Scientist: The site on this S-adenosylmethionine decarboxylase proenzyme from Moraxellaceae is mostly beta sheet, where greasy side chains lie among histidines and other polar groups. How does a binder cover the former without stranding the latter away from water?

The target sequence is: MKNSLSNKNSSNATATNPQSSSHDNPMTGKHILAEFWQCQCDPQLLTSSQPLLELLIEAVEQAGLTLVGHAVHEFEQHVTQACNNSNDSEVNSQRSSQGQTSGVTLTLLLAESHLCLHTWGEYQTVTMDVYVCNVANENSSKADALFNACLQLFKPSQHHVNSVSRQHNIPNNFQH

The starting 64-residue minibinder is: NNFLEEYAMYLFRAMLDALEAYEGRVAASIRKEYVFDEDDGKDYVLFIARDKDGNVVNVMELQL

Backbone model:
Amino acid sequence: MKNSLSNKNSSNATATNPQSSSHDNPMTGKHILAEFWQCQCDPQLLTSSQPLLELLIEAVEQAGLTLVGHAVHEFEQHVTQACNNSNDSEVNSQRSSQGQTSGVTLTLLLAESHLCLHTWGEYQTVTMDVYVCNVANENSSKADALFNACLQLFKPSQHHVNSVSRQHNIPNNFQH
Amino acid sequence: NNFLEEYAMYLFRAMLDALEAYEGRVAASIRKEYVFDEDDGKDYVLFIARDKDGNVVNVMELQL
């Protein structure tokens, strides 16, 4: 019995899909959001973009994901001066402070995926997220692998993770 | 194609928001520039953010 097509001549009914064609499979993705605290890694990974980027690119490849773009920036740290004592009138005191890089923000664009990460060097903290879309293949395990590689890289003594499913199609009850 | 570039733009804007919040640098425009790299034989799009004075704030590179 083949033709299981229901035939309902639809005049309206479920016009949930205005006109998209038949290949409207709902697409889903996995989004891992995490905070790493008390990172015990080499401090340069929290303050210098180049060594961090090199290690993250390797982690992406080992997770089976493909890097297609990136942007990165290092933030300067502003050192707060000690007390502004009576020497205020003596501008000759050399109290200028020179910042060191205090953190890095980076974005790795992967084929229909991403890794975004921000480091806070003075707090030994990282915030990050990994998103993968499952359009052609199941990529959720690759997102897990990339996340675990980040855990191994930063070595936090405490972390929090929240993992959610993202849905690309609008649910029926949102139309109108 | 077009979806990937829109996704890259979304992520780039998030980076630019961080630069504004932490360094006070405000991007006034973002422009796409399509380039072919003869050394690796691949096409790229660069998203170039500039401030009001035309100075580059940051660049995102996307391989097509």

Colleague: Every structure and effect discussed here is computed, with no binding measurements involved. The binder lays its first helix across the sheet and pairs its third strand with the edge at target Val68 and His70. Each round makes substitutions in the template, meaning the best design so far.

Scientist: Is E23K bad news for binding?

Colleague: Yes, predicted binding suffers. Glu23, on the binder's helix, hydrogen-bonds to target His73 and rests against it and Phe75. Lysine reverses the charge and cannot accept a hydrogen bond, which may explain the loss, though the variant cannot be placed reliably.

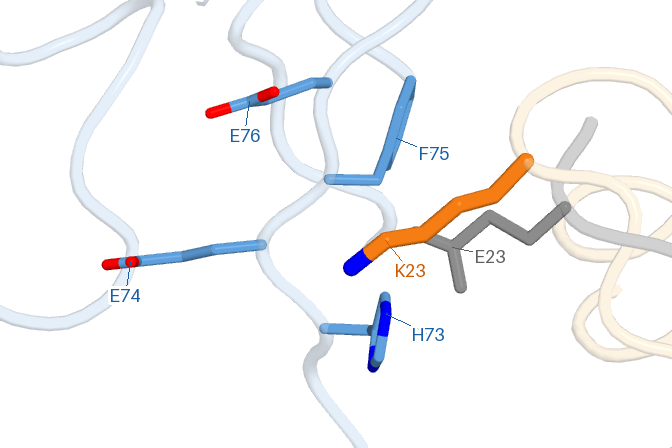
E23K beside target His73 and Phe75, with the old side chain gray, the new one orange and target residues blue. Dashes in these pictures mark polar contacts in a single prediction; some don't hold up in repeat predictions, and the text doesn't count them.

Scientist: Would Y7K/M60R bind more weakly than the template, or more strongly?

Colleague: More weakly, the prediction says. Binder Tyr7 touches target Leu109 and Ser113 and hydrogen-bonds to His114, while binder Met60, on the strand, covers target His70, Ala71 and Thr107. Burying charges there is plausibly costly, but no dependable pose emerges, and neither substitution can be blamed alone.

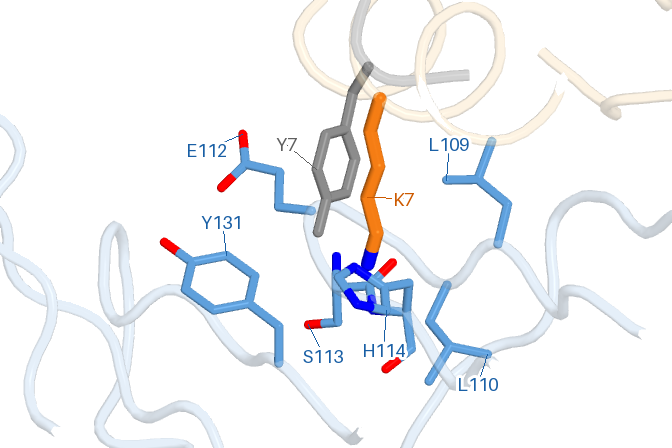
Y7K, overlaid on the earlier design's pose, near target Leu109, Ser113 and His114.

Scientist: Is M15Q/M60N a stronger or weaker binder?

Colleague: Weaker, as modelled. Binder Met15 reaches from the helix to target Ala71, Val72, Thr105 and Leu106, beside the patch under binder Met60. Turning both methionines into polar amides probably weakens this hydrophobic cover, although the new contacts are uncertain.

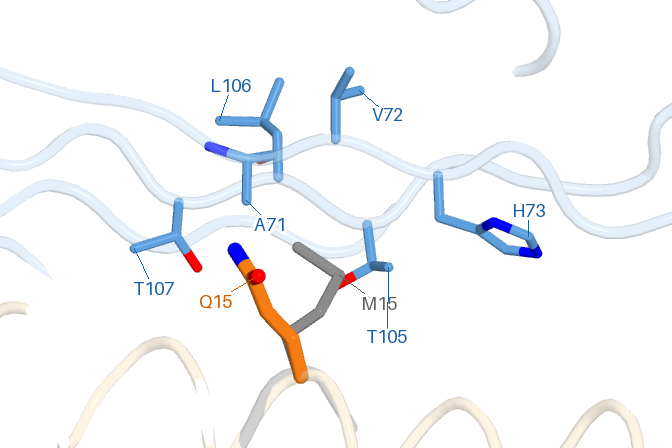
M15Q, overlaid on the earlier design's pose, near target Ala71, Val72 and Thr105.

Scientist: Were the binder to carry Y22R, how would it fare?

Colleague: Far better, by prediction, and it becomes the template. Tyr22 on the binder's helix lies against target Phe75, His118 and Trp120. Arginine keeps the Phe75 and Trp120 contacts and adds a hydrogen bond to the backbone of target Thr119. Its long stem seems to suit the aromatic rings while delivering a donor to the backbone.

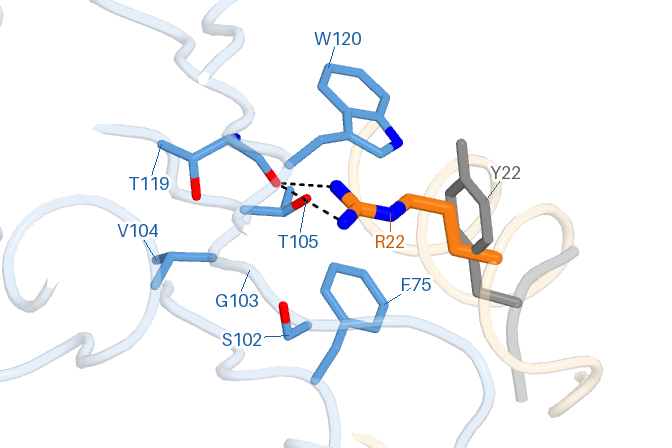
Y22R among target Phe75, Thr119 and Trp120.

Scientist: Relative to that template, is R22I tighter or looser?

Colleague: Much looser, computationally. Isoleucine still touches target Phe75 but loses Trp120 and the bond to Thr119. A short, branched hydrocarbon apparently cannot replace arginine's reach and polar tip.

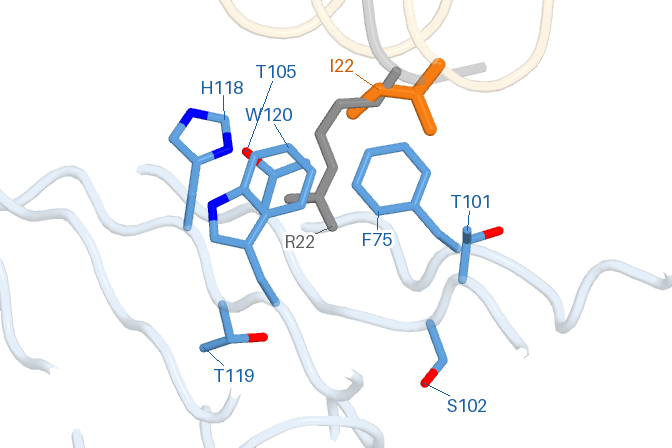
R22I with target Phe75, Thr119 and Trp120.

Scientist: And does R22T spell trouble?

Colleague: Yes, predicted binding falls sharply. No trustworthy pose emerges, but threonine, despite its hydroxyl, is presumably too short to span target Phe75, Trp120 and the Thr119 backbone. The binder keeps Arg22.

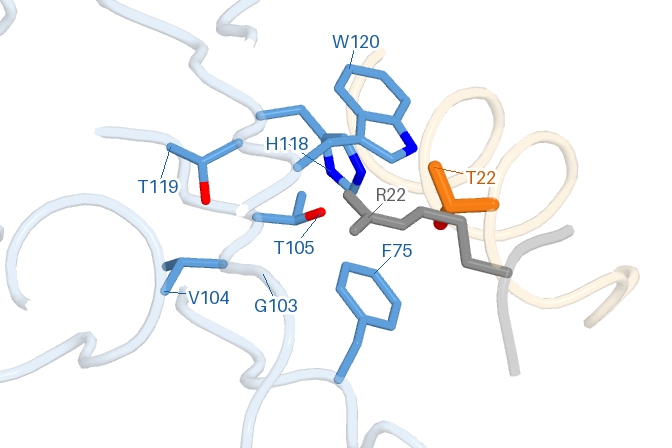
R22T near target Phe75, His118, Thr119 and Trp120.

Scientist: Would L11M/L19A weaken binding or strengthen it?

Colleague: Weaken it greatly, in the model. On the binder's helix, Met11 keeps leucine's contacts with target Thr107 and His114 and adds Leu109, while Ala19 still meets target His73 and Phas75's ring region. Binder Met15, however, loses target Val72 and His73 while gaining Thr107. Alanine may leave the packing too thin, but the two substitutions are not separated.

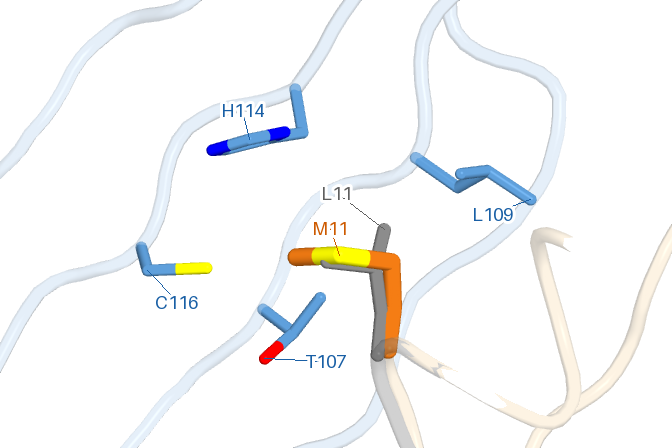
L11M against target Thr107, Leu109 and His114.

Scientist: Is E61D a stronger or weaker binder than the template?

Colleague: Stronger, by prediction, so it is carried forward. Glu61 on the binder's strand pairs backbone to backbone with target His70 and leans on it. Aspartate keeps the pairing and adds hydrogen bonds to that histidine's backbone and side chain. Being one carbon shorter probably holds the carboxylate nearer the strand edge.

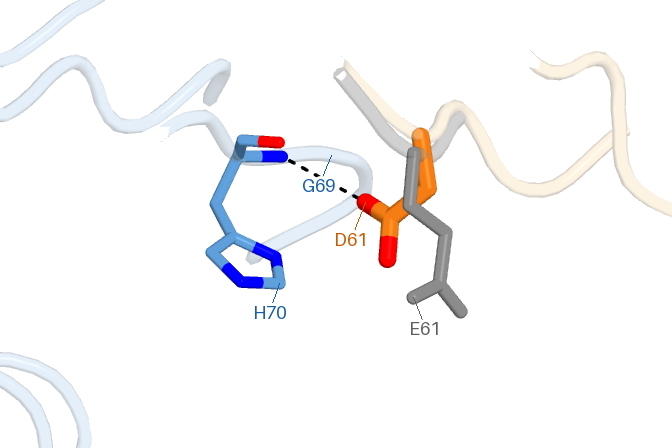
E61D beside target Gly69 and His70.

Scientist: How would the binder fare with Y7R?

Colleague: Likely on par, the model says, so Tyr7 stays. Arginine keeps contact with target Leu109 and trades tyrosine's bond to His114 for bonds to the backbone of Leu110, Ala111 and Ser113. Gains and losses seem to cancel, so a positive charge can be tolerated here.

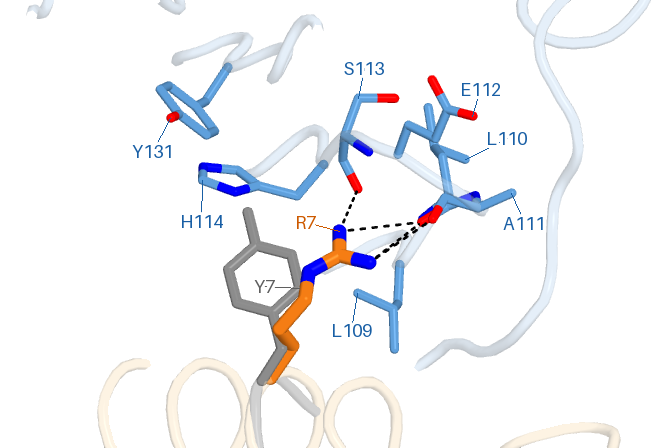
Y7R by target Leu109, Leu110, Ala111, Ser113 and His114.

Scientist: Is E23N/N58D tighter or looser than the template?

Colleague: Far looser, as computed. Binder Asn23 retains target Phe75 but loses His73. On the binder's strand, Asn58 hydrogen-bonds to the backbone of target Val72, whereas Asp58 only grazes that area. Aspartate lacks the amide's donor and asparagine lacks glutamate's reach, so either could contribute.

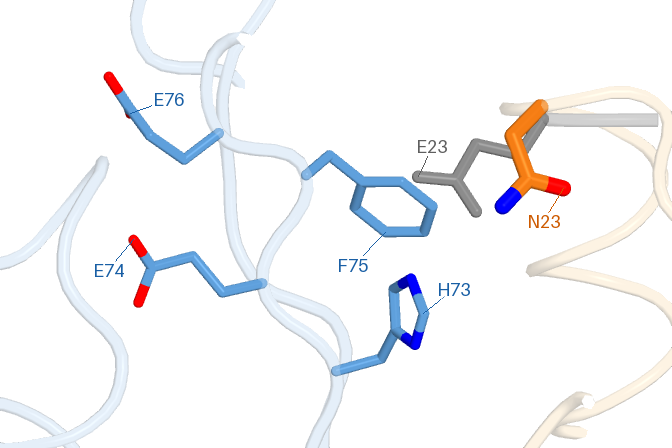
E23N near target His73 and Phe75.

Scientist: Frankly, is Q63V bad news?

Colleague: No, it's neutral news in the prediction, and the template stands. Either residue at this binder strand position touches target Val68 and bonds to it through the backbone, which probably explains the indifference.

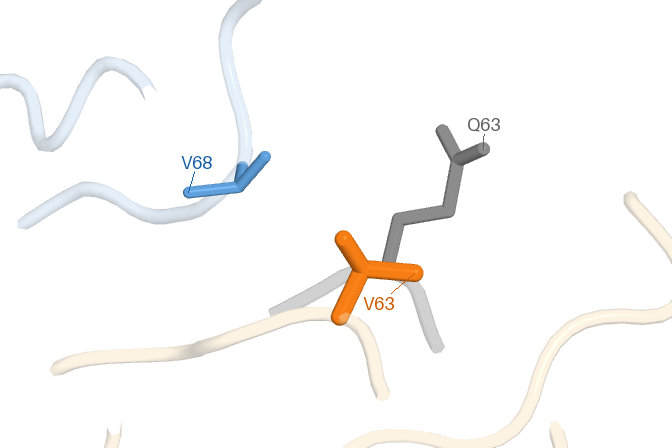
Q63V next to target Val68.

Scientist: Would F3R bind more weakly or more strongly?

Colleague: Probably neither; predicted binding is roughly equal. Phe3, early in the binder's helix, rests on target Glu112, and arginine adds a salt bridge to it. Water may compete too well for those charges to leave a net gain. Phe3 stays.

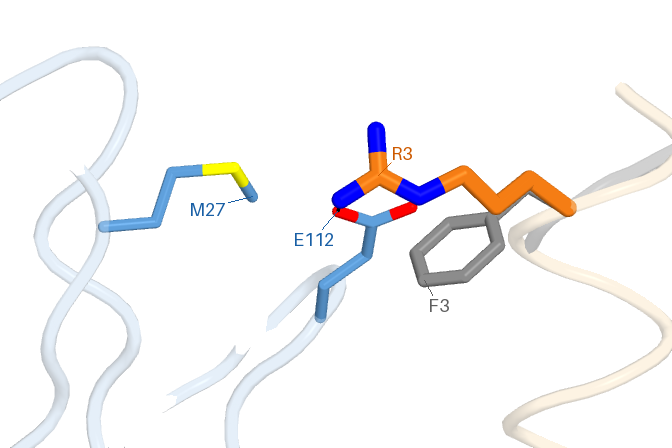
F3R with target Met27 and Glu112.

Scientist: Is M60N alone stronger or weaker?

Colleague: Much weaker, by prediction, with no reliable placement on the target. This isolates binder Met60, whose flexible nonpolar chain over target His70, Ala71 and Thr107 appears hard to replace with a short amide. It could also account for the M15Q/M60N result without any harm from glutamine.

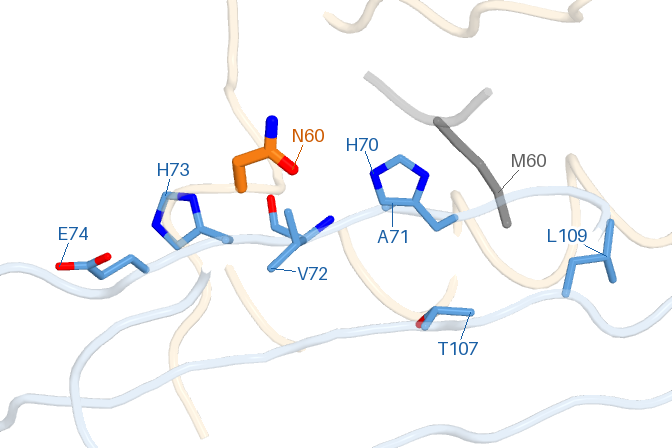
M60N, overlaid on the earlier design's pose, near target His70, Ala71 and Thr107.

Scientist: Were the binder to carry L11I/L19I, how would it do?

Colleague: About as well, in the model, so both leucines remain. Binder Ile11 keeps target Thr107 and His114 and adds Leu109, while binder Ile19 keeps target His73. With hydrophobic bulk preserved, branching seems to matter little.

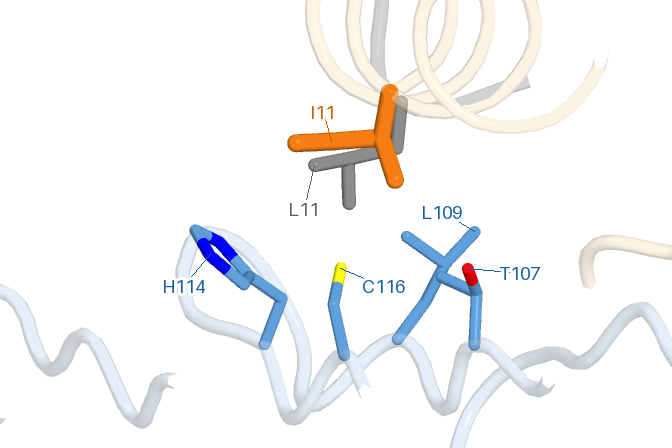
L11I against target Thr107, Leu109 and His114.

Scientist: Is M15E/L19I tighter or looser?

Colleague: Neither; computed affinity about matches the template, which is retained. Binder Ile19 again meets target His73. Binder Glu15 keeps target Ala71 and Thr105, loses Val72 and His73, and hydrogen-bonds to Thr107. That bond may offset the reduced packing and the loss of binder Asn58's bond to target Val72.

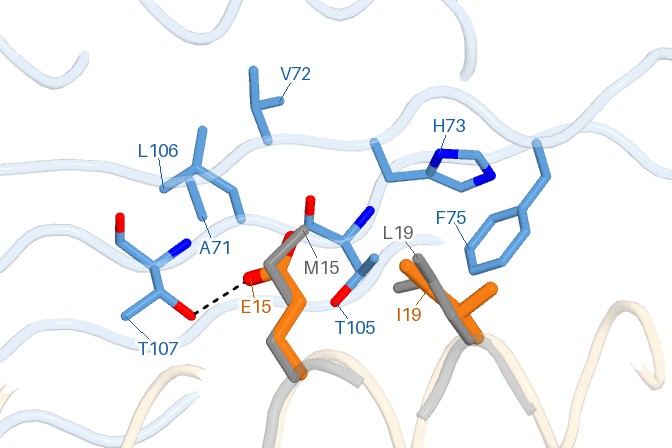
M15E/L19I facing target Ala71, His73, Thr105 and Thr107.

Scientist: Is F12I/D61S bad for binding?

Colleague: Yes, predicted binding suffers badly. Phe12 on the binder's helix touches target Ala71, while isoleucine finds no lasting contact. Binder Ser61 keeps the bonds to the backbone of target His70 but loses aspartate's bond to the ring. Either loss, or both, could be responsible.

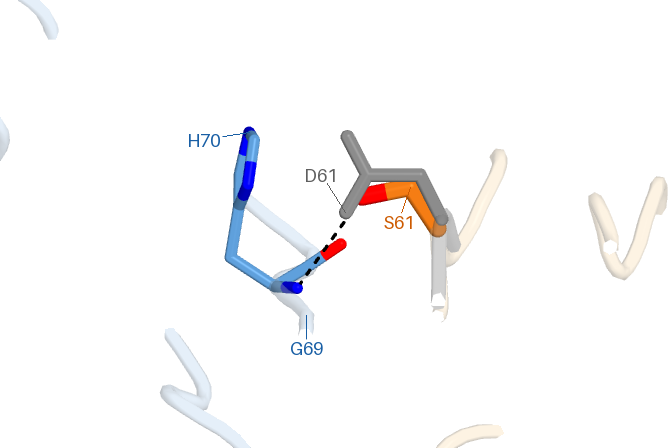
D61S beside target Gly69 and His70.

Scientist: Would Q63E be weaker or stronger than the template?

Colleague: Roughly equal, as modelled, and it is not kept. Glutamate loses the packing against target Val68 but preserves the backbone bond, again suggesting that this position works mainly through its main chain.

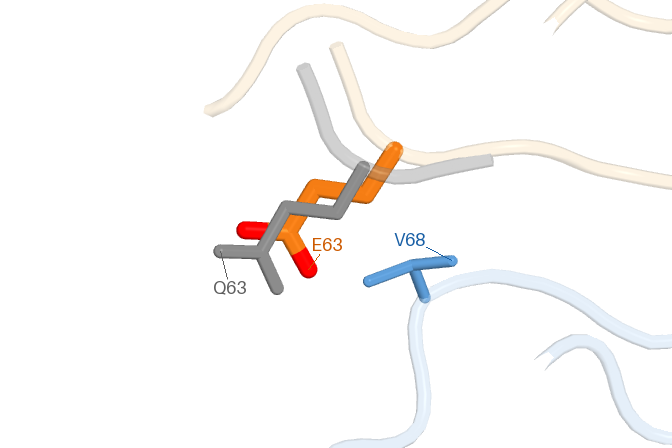
Q63E next to target Val68.

Scientist: Is A14R/M15L a stronger or weaker binder?

Colleague: Stronger, by prediction, and both substitutions enter the template. Ala14 on the binder's helix has no persistent contact, whereas arginine hydrogen-bonds to target His114, lies against Cys116 and forms a salt bridge with Asp129. Binder Leu15 keeps target Ala71 and Thr105, exchanging Val72 and His73 for Leu106. Engaging unused polar partners is a plausible cause, but leucine's fit may contribute too.

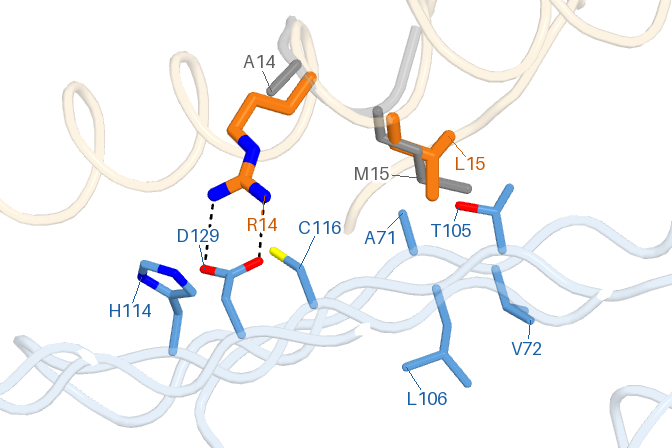
A14R/M15L with target Ala71, Thr105, Leu106, His114, Cys116 and Asp129.

Scientist: Which design comes out best overall?

Colleague: The one carrying A14R/M15L/Y22R/E61D, predicted to bind far better than the start, with a confidently modelled interface.

Its sequence is: NNFLEEYAMYLFRRLLDALEAREGRVAASIRKEYVFDEDDGKDYVLFIARDKDGNVVNVMDLQL

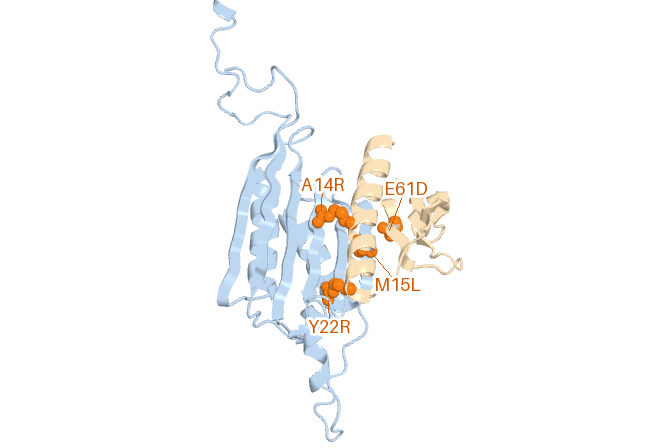
The whole final complex, with the target pale blue, the binder pale orange and the A14R/M15L/Y22R/E61D side chains as orange spheres.

Scientist: So what does this target want from a binder?

Colleague: The predictions favor a nonpolar centre bordered by polar groups of suitable length. Binder Met60 and the leucines at 11, 15 and 19 cover the sheet, though isoleucine is tolerated at 11 and 19, as is a glutamate at 15 that finds a hydrogen-bond partner.

Around that centre, the clearest preferences are binder Arg22, spanning target Phe75 and Trp120 to the Thr119 backbone, and binder Asp61 against target His70. Binder Glu23 is worth keeping opposite target His73. Support for binder Arg14, Phe12 and Asn58 comes only from paired substitutions, while binder positions 3, 7 and 63 allow some variation.

The predictions argue against short side chains at binder position 22, lysine at 23 and a small polar residue at 60, and less certainly against a charge at 60 or alanine at 19.